Scientist: The target is the transcriptional regulator MraZ from Candidatus Cloacimonadota: MVKSGEKKGESLSLSGCHSHSVDHKGRIFIPSKLRKKVIDKNKRTVAVTRGFDKCLSIYSLTVWKEFEGKLLALPQSKRKNRFIVRYFLENKEEVEVDSQGRIKIPQHLLDYAVIEKEVIIAGVLNRIEVWNPEIHKKEIEGMESIKDEILESLEI
The starting design is a 92-residue minibinder: GEEERRRERLEELFRIARREFGDFLTEEQLERIERRVRKLAERRPLTIRQLVNAYIFLFFRYSGTPDNPEEPANAAGGFMFNMMAEFMPDFQ

Backbone model:
């Protein structure tokens, strides 16, 4: 059984939700299937901002430009609109996906999402979300409860 | 009263949803989703975020197979944004 072969000292976390780690430089790996949602063929830059929940959202620059347009069209005379514009635009960062498929998340965004050593990475609608695992678990449990109520009422 | 305010918020959600999803659903499908979401909201108080989640779940369940799957995902993203903008800070 001595196949010469103890594996290298790298992380063996290769499964989706459970296996994603933040490395010592604050980088996270984006699974290749999900990268298609956010990387244009000729651009390796993505937008990272606060999510709709206590998480981060990653967008392609194309999708981000559409949302940015909606933000900039909001009437600025209203306080709620100024808040929403600041919420997304002041906290948006553009980062590059490196040759290994990783992005370095700025510390202020890691702090916002309470991200430390592990993350859950999920494709959601037109974006990628990055979550603290415990916060994500609570949100998923709530979402599954709503889905169960809906399915029960549908007689399926 | 509080029940009337909840009803008014739900109707506004449906107006926004029709604007965002109307190109993907027939009138019958839109009415079916609205009935299911109303039923869910009658069982217990739900946050705006929970109602948005329920609607999006039903949208994907009842919509037909799209020719371009990116368009329905973009519509759902737009719906999420518009709901947050309309109901912030109470969205979550």
């Amino acid at each position: 059984m001595v196949k010469s072969g103890e594996k290298k000292g790298e992380s063996l976390s290769l499964s989706g939700c459970h296996s994603h780690s933040v490395d010592h430089k604050g980088r996270i790996f984006i699974p290749s299937k999900l990268r298609k949602k956010v990387i244009d063929k000729n651009k390796r830059t993505v937008a990272v901002t606060r999510g709709f929940d206590k998480c981060l959202s990653i967008y392609s620059l194309t999708v981000w430009k559409e949302f940015e347009g909606k933000l900039l069209a909001l009437p600025q005379s209203k306080r709620k609109n100024r808040f929403i514009v600041r919420y997304f635009l002041e906290n948006k960062e553009e980062v590059e996906v490196d040759s290994q498929g990783r992005i370095k998340i700025p510390q202020h965004l890691l702090d916002y999402a309470v991200i430390e050593k592990e993350v859950i990475i999920a494709g959601v609608l037109n974006r990628i979300e990055v979550w603290n695992p415990e916060i994500h678990k609570k949100e998923i449990e709530g979402m599954e409860s709503i889905k169960d109520e809906i399915l029960e009422s549908l007689e399926i | 009263g509080e029940e009337e305010r909840r009803r008014e918020r739900l109707e506004e959600l449906f107006r926004i949803a029709r604007r965002e999803f109307g190109d993907f659903l027939t009138e019958e499908q839109l009415e079916r989703i609205e009935r299911r979401v109303r039923k869910l909201a009658e069982r217990r108080p739900l946050t705006i975020r929970q109602l948005v989640n329920a609607y999006i779940f039903l949208f994907f369940r009842y919509s037909g197979t799209p020719d371009n799957p990116e368009e329905p995902a973009n519509a759902a993203g737009g719906f999420m944004f518009n709901m947050m903008a309309e109901f912030m800070p109470d969205f979550q």
How does it sit?

Colleague: Every structure and outcome here is computed, not measured. Binder helices 2 and 3 lie against the target helix bearing Glu149, Ile150 and Leu154. Binder helix 4 runs from target Leu125 and Asn126 to a hydrophobic patch around target Phe52, Phe67 and Leu71.

Scientist: Is Phe57Tyr+Ala76Lys predicted to bind more weakly or more strongly than the starting design?

Colleague: Far more weakly, most likely; no reliable pose emerges. Binder Phe57 normally rests on target Lys147, Ile150 and Leu151, and binder Ala76 on target Leu125. A long, charged lysine may suit that leucine poorly, but the mutations cannot be separated. The start remains the incumbent, our best so far.

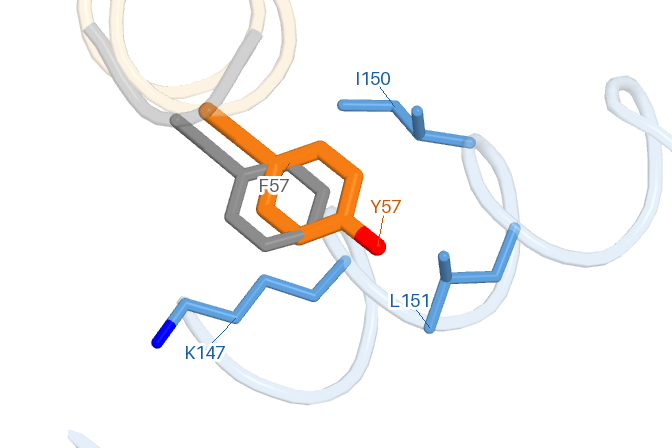
Phe57Tyr overlaid on the earlier pose near target Lys147, Ile150 and Leu151, with the old side chain gray, the new orange and target residues blue. Here and below, any dashes link polar atoms that lie close in one sampled model; the description keeps to bonds found in a majority of the models.

Scientist: Does predicted binding rise after Arg36Ile+Phe57His?

Colleague: No, it is predicted to stay flat. On binder helix 2, Ile36 gives up arginine's hydrogen bond to the backbone of target Ser153. Binder His57 keeps target Lys147 and Ile150, trading Leu151 for Met143. Neither original side chain seems indispensable.

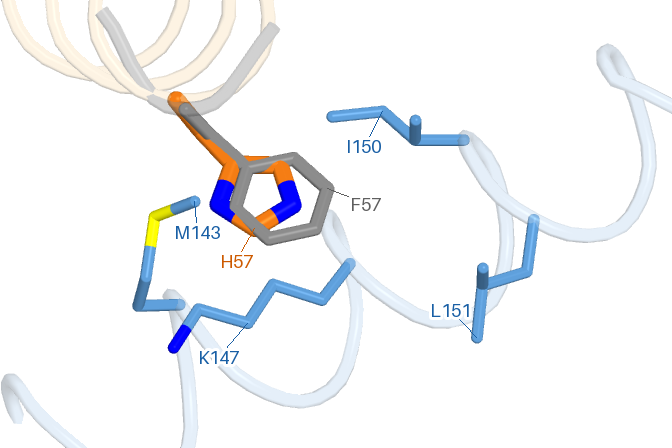
Phe57His with target Met143, Lys147, Ile150 and Leu151.

Scientist: I'm considering ordering Met80Gln+Phe81Leu. Is it expected to be better or worse?

Colleague: Better; predicted binding improves, and this becomes the incumbent. On binder helix 4, Gln80 still lies against target Phe52 and adds a hydrogen bond to target Arg127, plausibly suiting a spot both greasy and polar. Binder Leu81 keeps phenylalanine's contacts with target Phe52, Phe67, Lys70, Leu71 and Leu74. Neither mutation earns the credit alone.

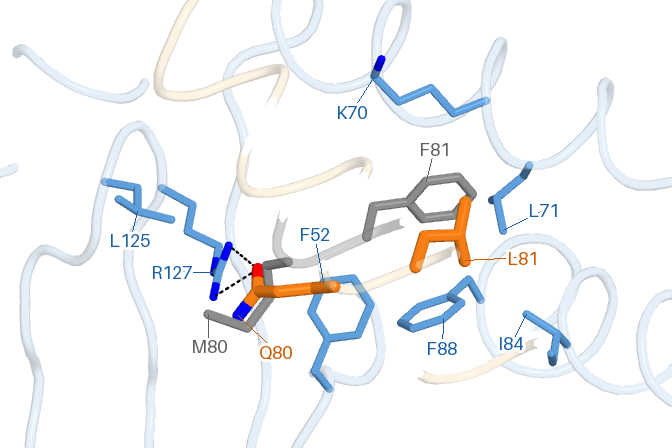
Met80Gln+Phe81Leu with target Phe52, Lys70, Leu71 and Arg127, among others.

Scientist: Is Arg44Tyr+Leu58Phe+Leu81Val predicted to be weaker or stronger than the incumbent?

Colleague: Much weaker, most likely. In a binder loop, Tyr44 replaces arginine's salt bridge to target Glu149 and hydrogen bond to target Ser145 with simple packing. Binder Phe58 keeps target Ile150 and adds Leu154, while the shorter Val81 no longer reaches target Lys70. Lost charge pairing and a less filled patch are both plausible causes.

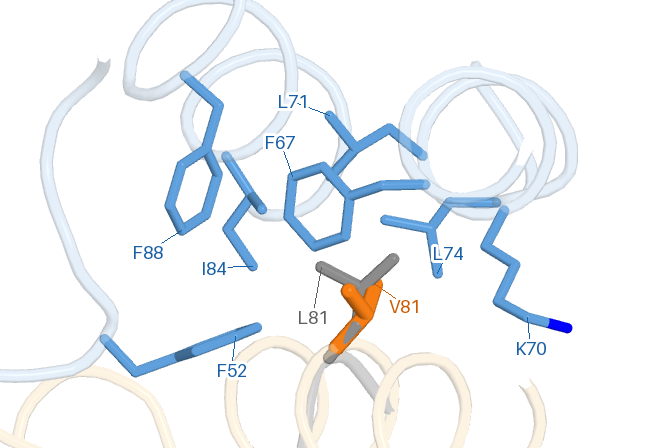
Leu81Val with target Phe52, Phe67, Lys70, Leu71 and Leu74, among others.

Scientist: Does Arg32Lys raise computed binding?

Colleague: No, the prediction is about the same. This position on binder helix 2 keeps its positive charge, and neither side chain contacts the target consistently.

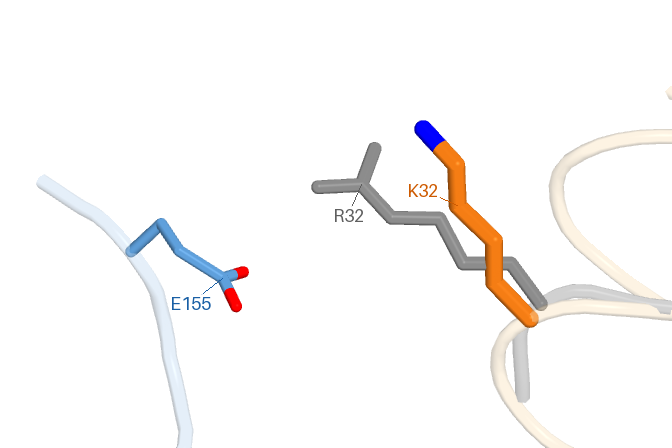
Arg32Lys with target Glu155.

Scientist: Is Phe60Met+Gln80Glu a better or worse one to order?

Colleague: Far worse; predicted binding drops, with no dependable pose. The pair removes the binder ring resting on target Leu125 and puts a charge beside target Phe52. Glutamate could in principle pair with target Arg127, but partly burying it may cost more than that returns. Either mutation could be responsible.

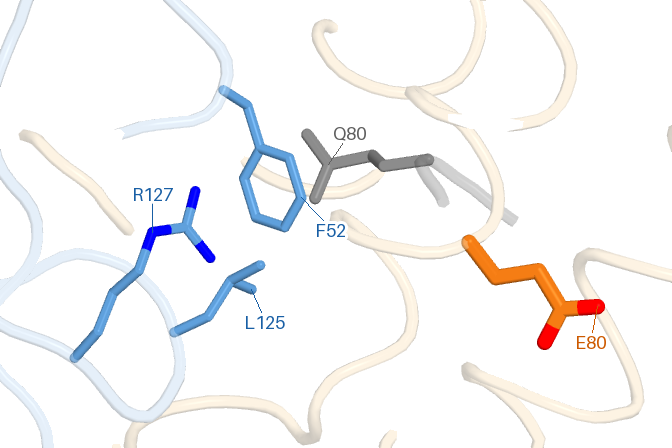
Gln80Glu with target Phe52, Leu125 and Arg127.

Scientist: Is Arg36Ile alone expected to be weaker or stronger?

Colleague: Probably neither; roughly equal. Binder Arg36 hydrogen-bonds to target Ser153 and leans on Leu154, whereas isoleucine only grazes them. Those bonds may be worth little because water can replace them.

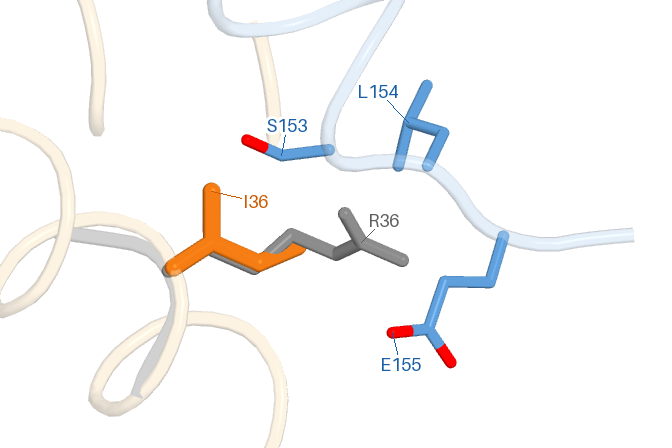
Arg36Ile with target Ser153, Leu154 and Glu155.

Scientist: Does modelled binding rise after Gly77Ala?

Colleague: Yes, it is predicted to rise, giving a new incumbent. Glycine on binder helix 4 brushes target Phe52 and Phe67; alanine brushes target Phe52, Leu125, Asn126 and Arg127. Binder Ala85 also gains contact with target Leu74. Such light contacts explain little, so I suspect alanine's greater helix preference steadies this segment.

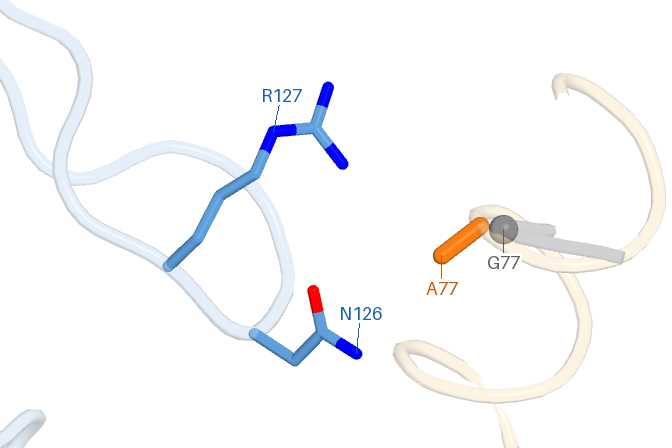
Gly77Ala with target Asn126 and Arg127.

Scientist: If I order Ala73Tyr, should I expect a better or worse binder?

Colleague: Neither, by prediction. Both side chains, on binder helix 4, lie against target Leu125 and Asn126. The ring apparently finds room without adding much.

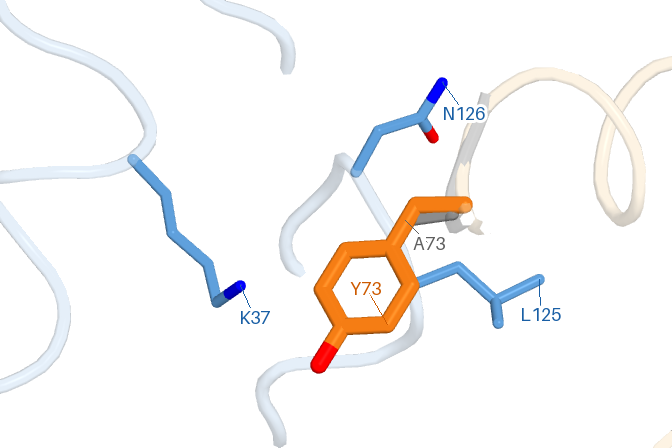
Ala73Tyr with target Lys37, Leu125 and Asn126.

Scientist: Is Arg36Ile+Leu46Trp+Met84Val predicted to bind more weakly or more strongly?

Colleague: About equally, most likely. Binder Ile36 loses the bond to target Ser153, and binder Trp46 keeps target Ile146 while adding Glu149. Binder Val84 retains target Phe52 but loses methionine's reach to Ile84, Tyr87 and Phe88. Binder Arg43's salt bridge to target Glu149 also goes. Tryptophan might compensate, or these contacts may be dispensable.

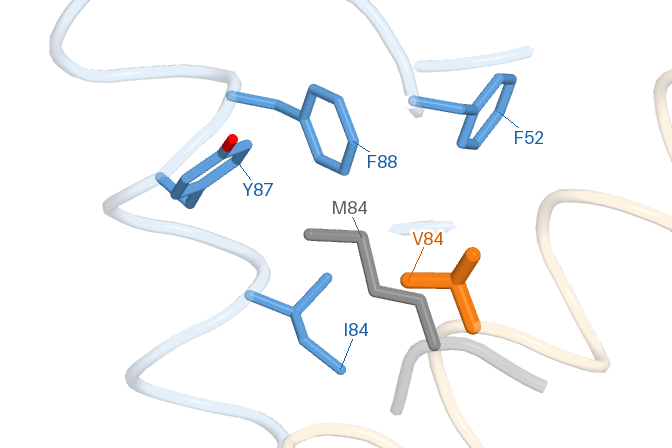
Met84Val with target Phe52, Ile84, Tyr87 and Phe88.

Scientist: Does Arg43Glu+Asp67Tyr+Ala73Pro increase expected binding?

Colleague: No, predicted binding falls sharply, leaving no trustworthy pose. Binder Glu43 puts a negative charge where arginine pairs with target Glu149. Proline could distort binder helix 4 beside target Leu125 and Asn126. Binder Asp67 sits in a loop without lasting target contact. The blame cannot be assigned to one mutation.

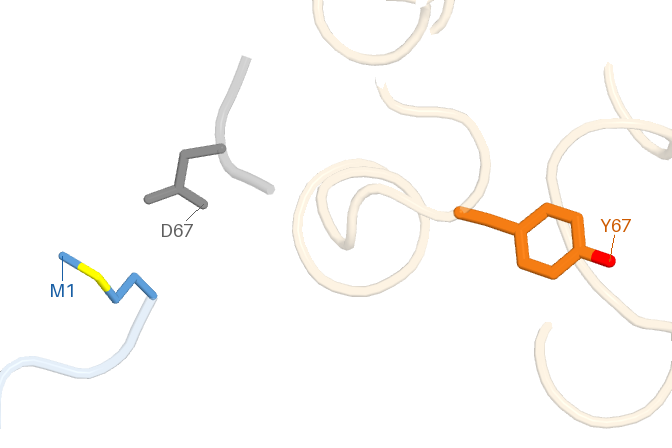
Asp67Tyr overlaid on the earlier pose, with target Met1.

Scientist: I'm weighing Leu46Pro+Phe57His+Arg61Gln. Better or worse?

Colleague: Worse; expected binding drops. Binder Pro46 hardly reaches target Ile146, which leucine covers. Binder His57 keeps target Ile150 and gains Leu12 but loses Lys147 and Leu151, while binder position 61 shifts from target Leu151 to Leu154. Since histidine is tolerated in an earlier design, the other mutations or their combination look more suspect.

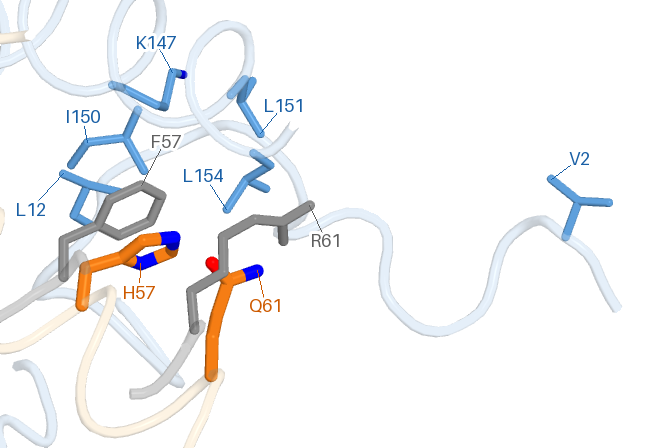
Phe57His+Arg61Gln with target Leu12, Lys147, Ile150, Leu151 and Leu154, among others.

Scientist: Is Met84Phe modelled as weaker or stronger?

Colleague: Probably neither. On binder helix 4, the ring meets the same target residues as methionine: Phe52, Ile84, Tyr87 and Phe88. This patch seems to accept several hydrophobic shapes without rewarding extra bulk.

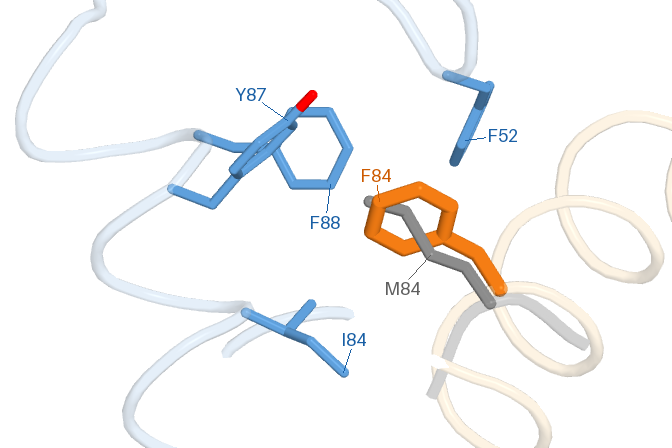
Met84Phe with target Phe52, Ile84, Tyr87 and Phe88.

Scientist: Does computed binding rise with Ala73Tyr+Met88Tyr?

Colleague: No, it is predicted to fall steeply, and the pose becomes uncertain. Ala73Tyr alone is neutral, which points to Met88Tyr or the pairing. Binder Met88 lies in a loop against target Phe83 and Ile84, where a rigid, hydroxyl-bearing ring may fit less easily than flexible methionine.

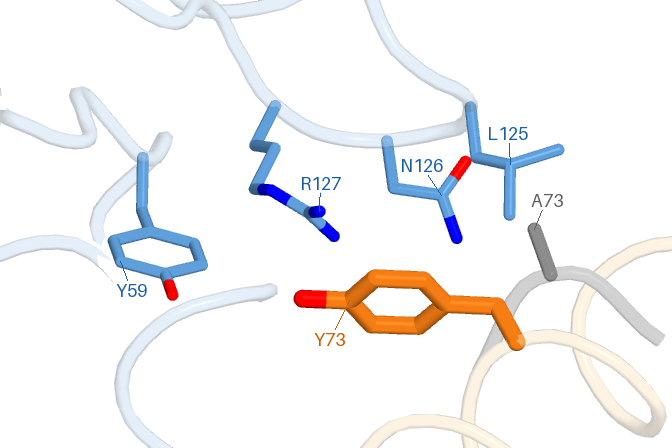
Ala73Tyr with target Tyr59, Leu125, Asn126 and Arg127.

Scientist: Would Arg36Met make a better or worse order?

Colleague: Neither; it is modelled as about the same. Binder Met36 keeps contact with target Leu154 and loses the hydrogen bond to Ser153, again suggesting that bond matters little.

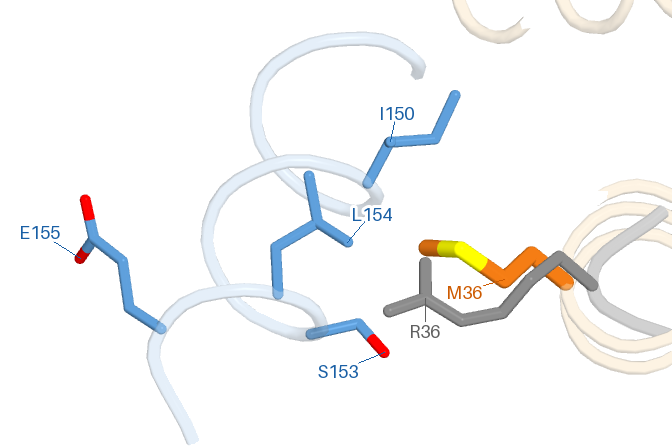
Arg36Met with target Ile150, Ser153, Leu154 and Glu155.

Scientist: Is Arg32Lys+Asp67Pro expected to bind more weakly or more strongly?

Colleague: Far more weakly, most likely, with no convincing pose. Binder Arg32 only skims target Glu155, and binder Asp67 has no persistent partner on the target, so contacts don't explain it. Arg32Lys alone is neutral in an earlier incumbent, so I suspect proline disturbs the loop leading into binder helix 4.

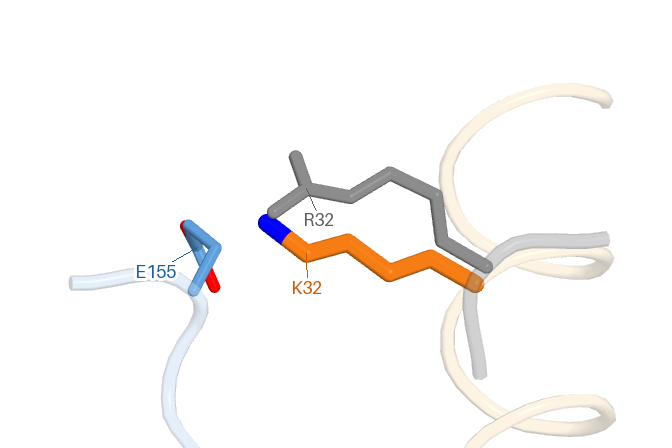
Arg32Lys overlaid on the earlier pose, with target Glu155.

Scientist: Does predicted binding rise after Arg49Lys+Phe57Leu+Ala85Val?

Colleague: Yes, it rises in the prediction, and this design becomes the incumbent. On binder helix 3, Lys49 preserves the salt bridge to target Asp53. Binder Leu57 leaves target Lys147, Ile150 and Leu151 for Leu12, which binder Ile56 now also meets. On helix 4, binder Val85 keeps target Leu74 and the backbone bond to target Lys80, and adds target Ile84. Fuller hydrophobic packing there may help, though no mutation is isolated.

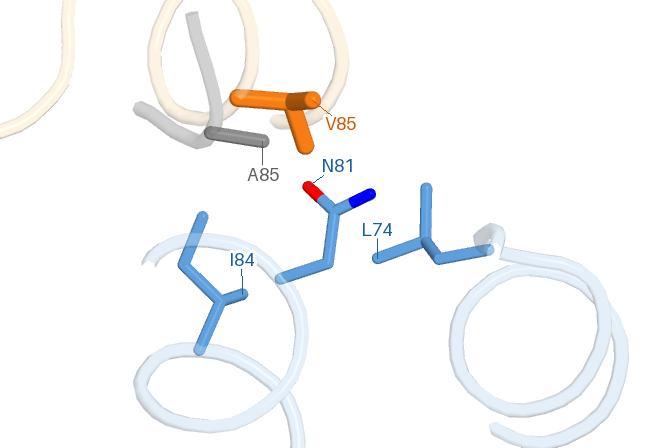
Ala85Val with target Leu74, Asn81 and Ile84.

Scientist: Should I expect better or worse from ordering Ala54Leu+Asn74Gln?

Colleague: Neither; predicted binding is about the same. Binder Leu54 settles on target Ile150, which alanine scarcely reaches, but binder Gln74 loses asparagine's hydrogen bond to target Asn126. A gain and a loss may cancel, so the incumbent stays.

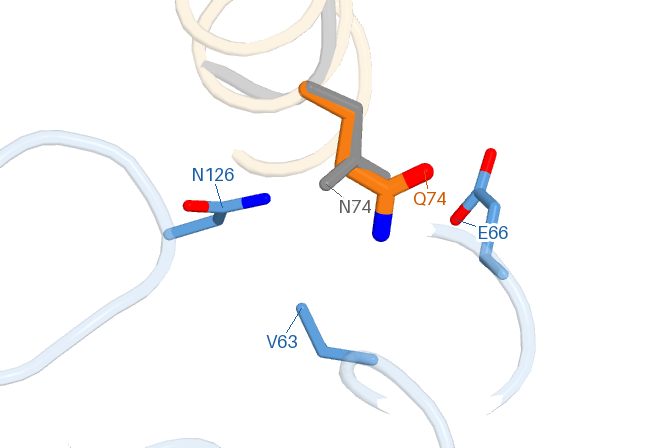
Asn74Gln with target Val63, Glu66 and Asn126.

Scientist: Which design is best overall?

Colleague: The one carrying Arg49Lys+Phe57Leu+Gly77Ala+Met80Gln+Phe81Leu+Ala85Val. It is predicted to bind far better than the start, with a confidently modelled interface.
Its sequence is: GEEERRRERLEELFRIARREFGDFLTEEQLERIERRVRKLAERRPLTIKQLVNAYILLFFRYSGTPDNPEEPANAAAGFQLNMMVEFMPDFQ

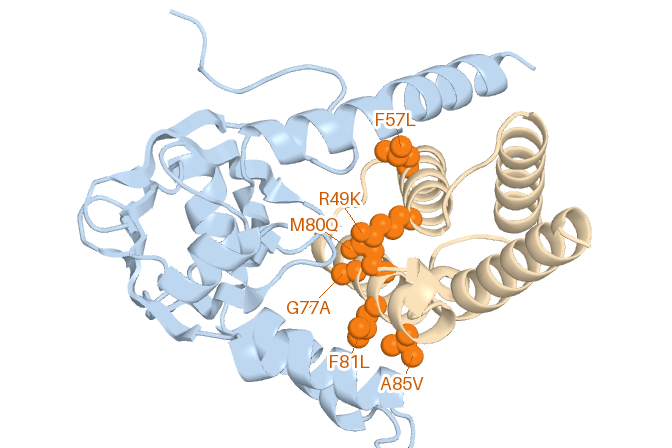
The whole final complex, with the target pale blue, the binder pale orange and side chains differing from the start as orange spheres.

Scientist: So what does this target want from a binder?

Colleague: The predictions favor hydrophobic side chains at binder positions 81, 84, 85 and 88, covering the target surface formed by Phe52, Phe67, Leu71, Leu74, Phe83, Ile84, Tyr87 and Phe88. Leucine, methionine and valine serve, with no evident need for rings. They also favor helix-friendly alanine at binder 77 and neutral glutamine at binder 80, reaching target Arg127.

The best design covers target Leu125 with binder Phe60 and Ala76, target Ile146 and Ile150 with binder Leu46, Leu40 and Leu58, and target Leu12 with binder Ile56 and Leu57. It answers target Glu149 and Asp53 with positive charges at binder 43, 44 and 49. Most of these preferences rest on combined mutations or persistent contacts, so they are tentative.

Binder position 36 is forgiving, and extra bulk at 73 or 84 brings no predicted gain. The predictions caution against glutamate at binder 43 or 80, lysine at 76, tyrosine at 44 or 88, proline at 46 or 73, and replacing Asp67, although each appears only alongside other mutations.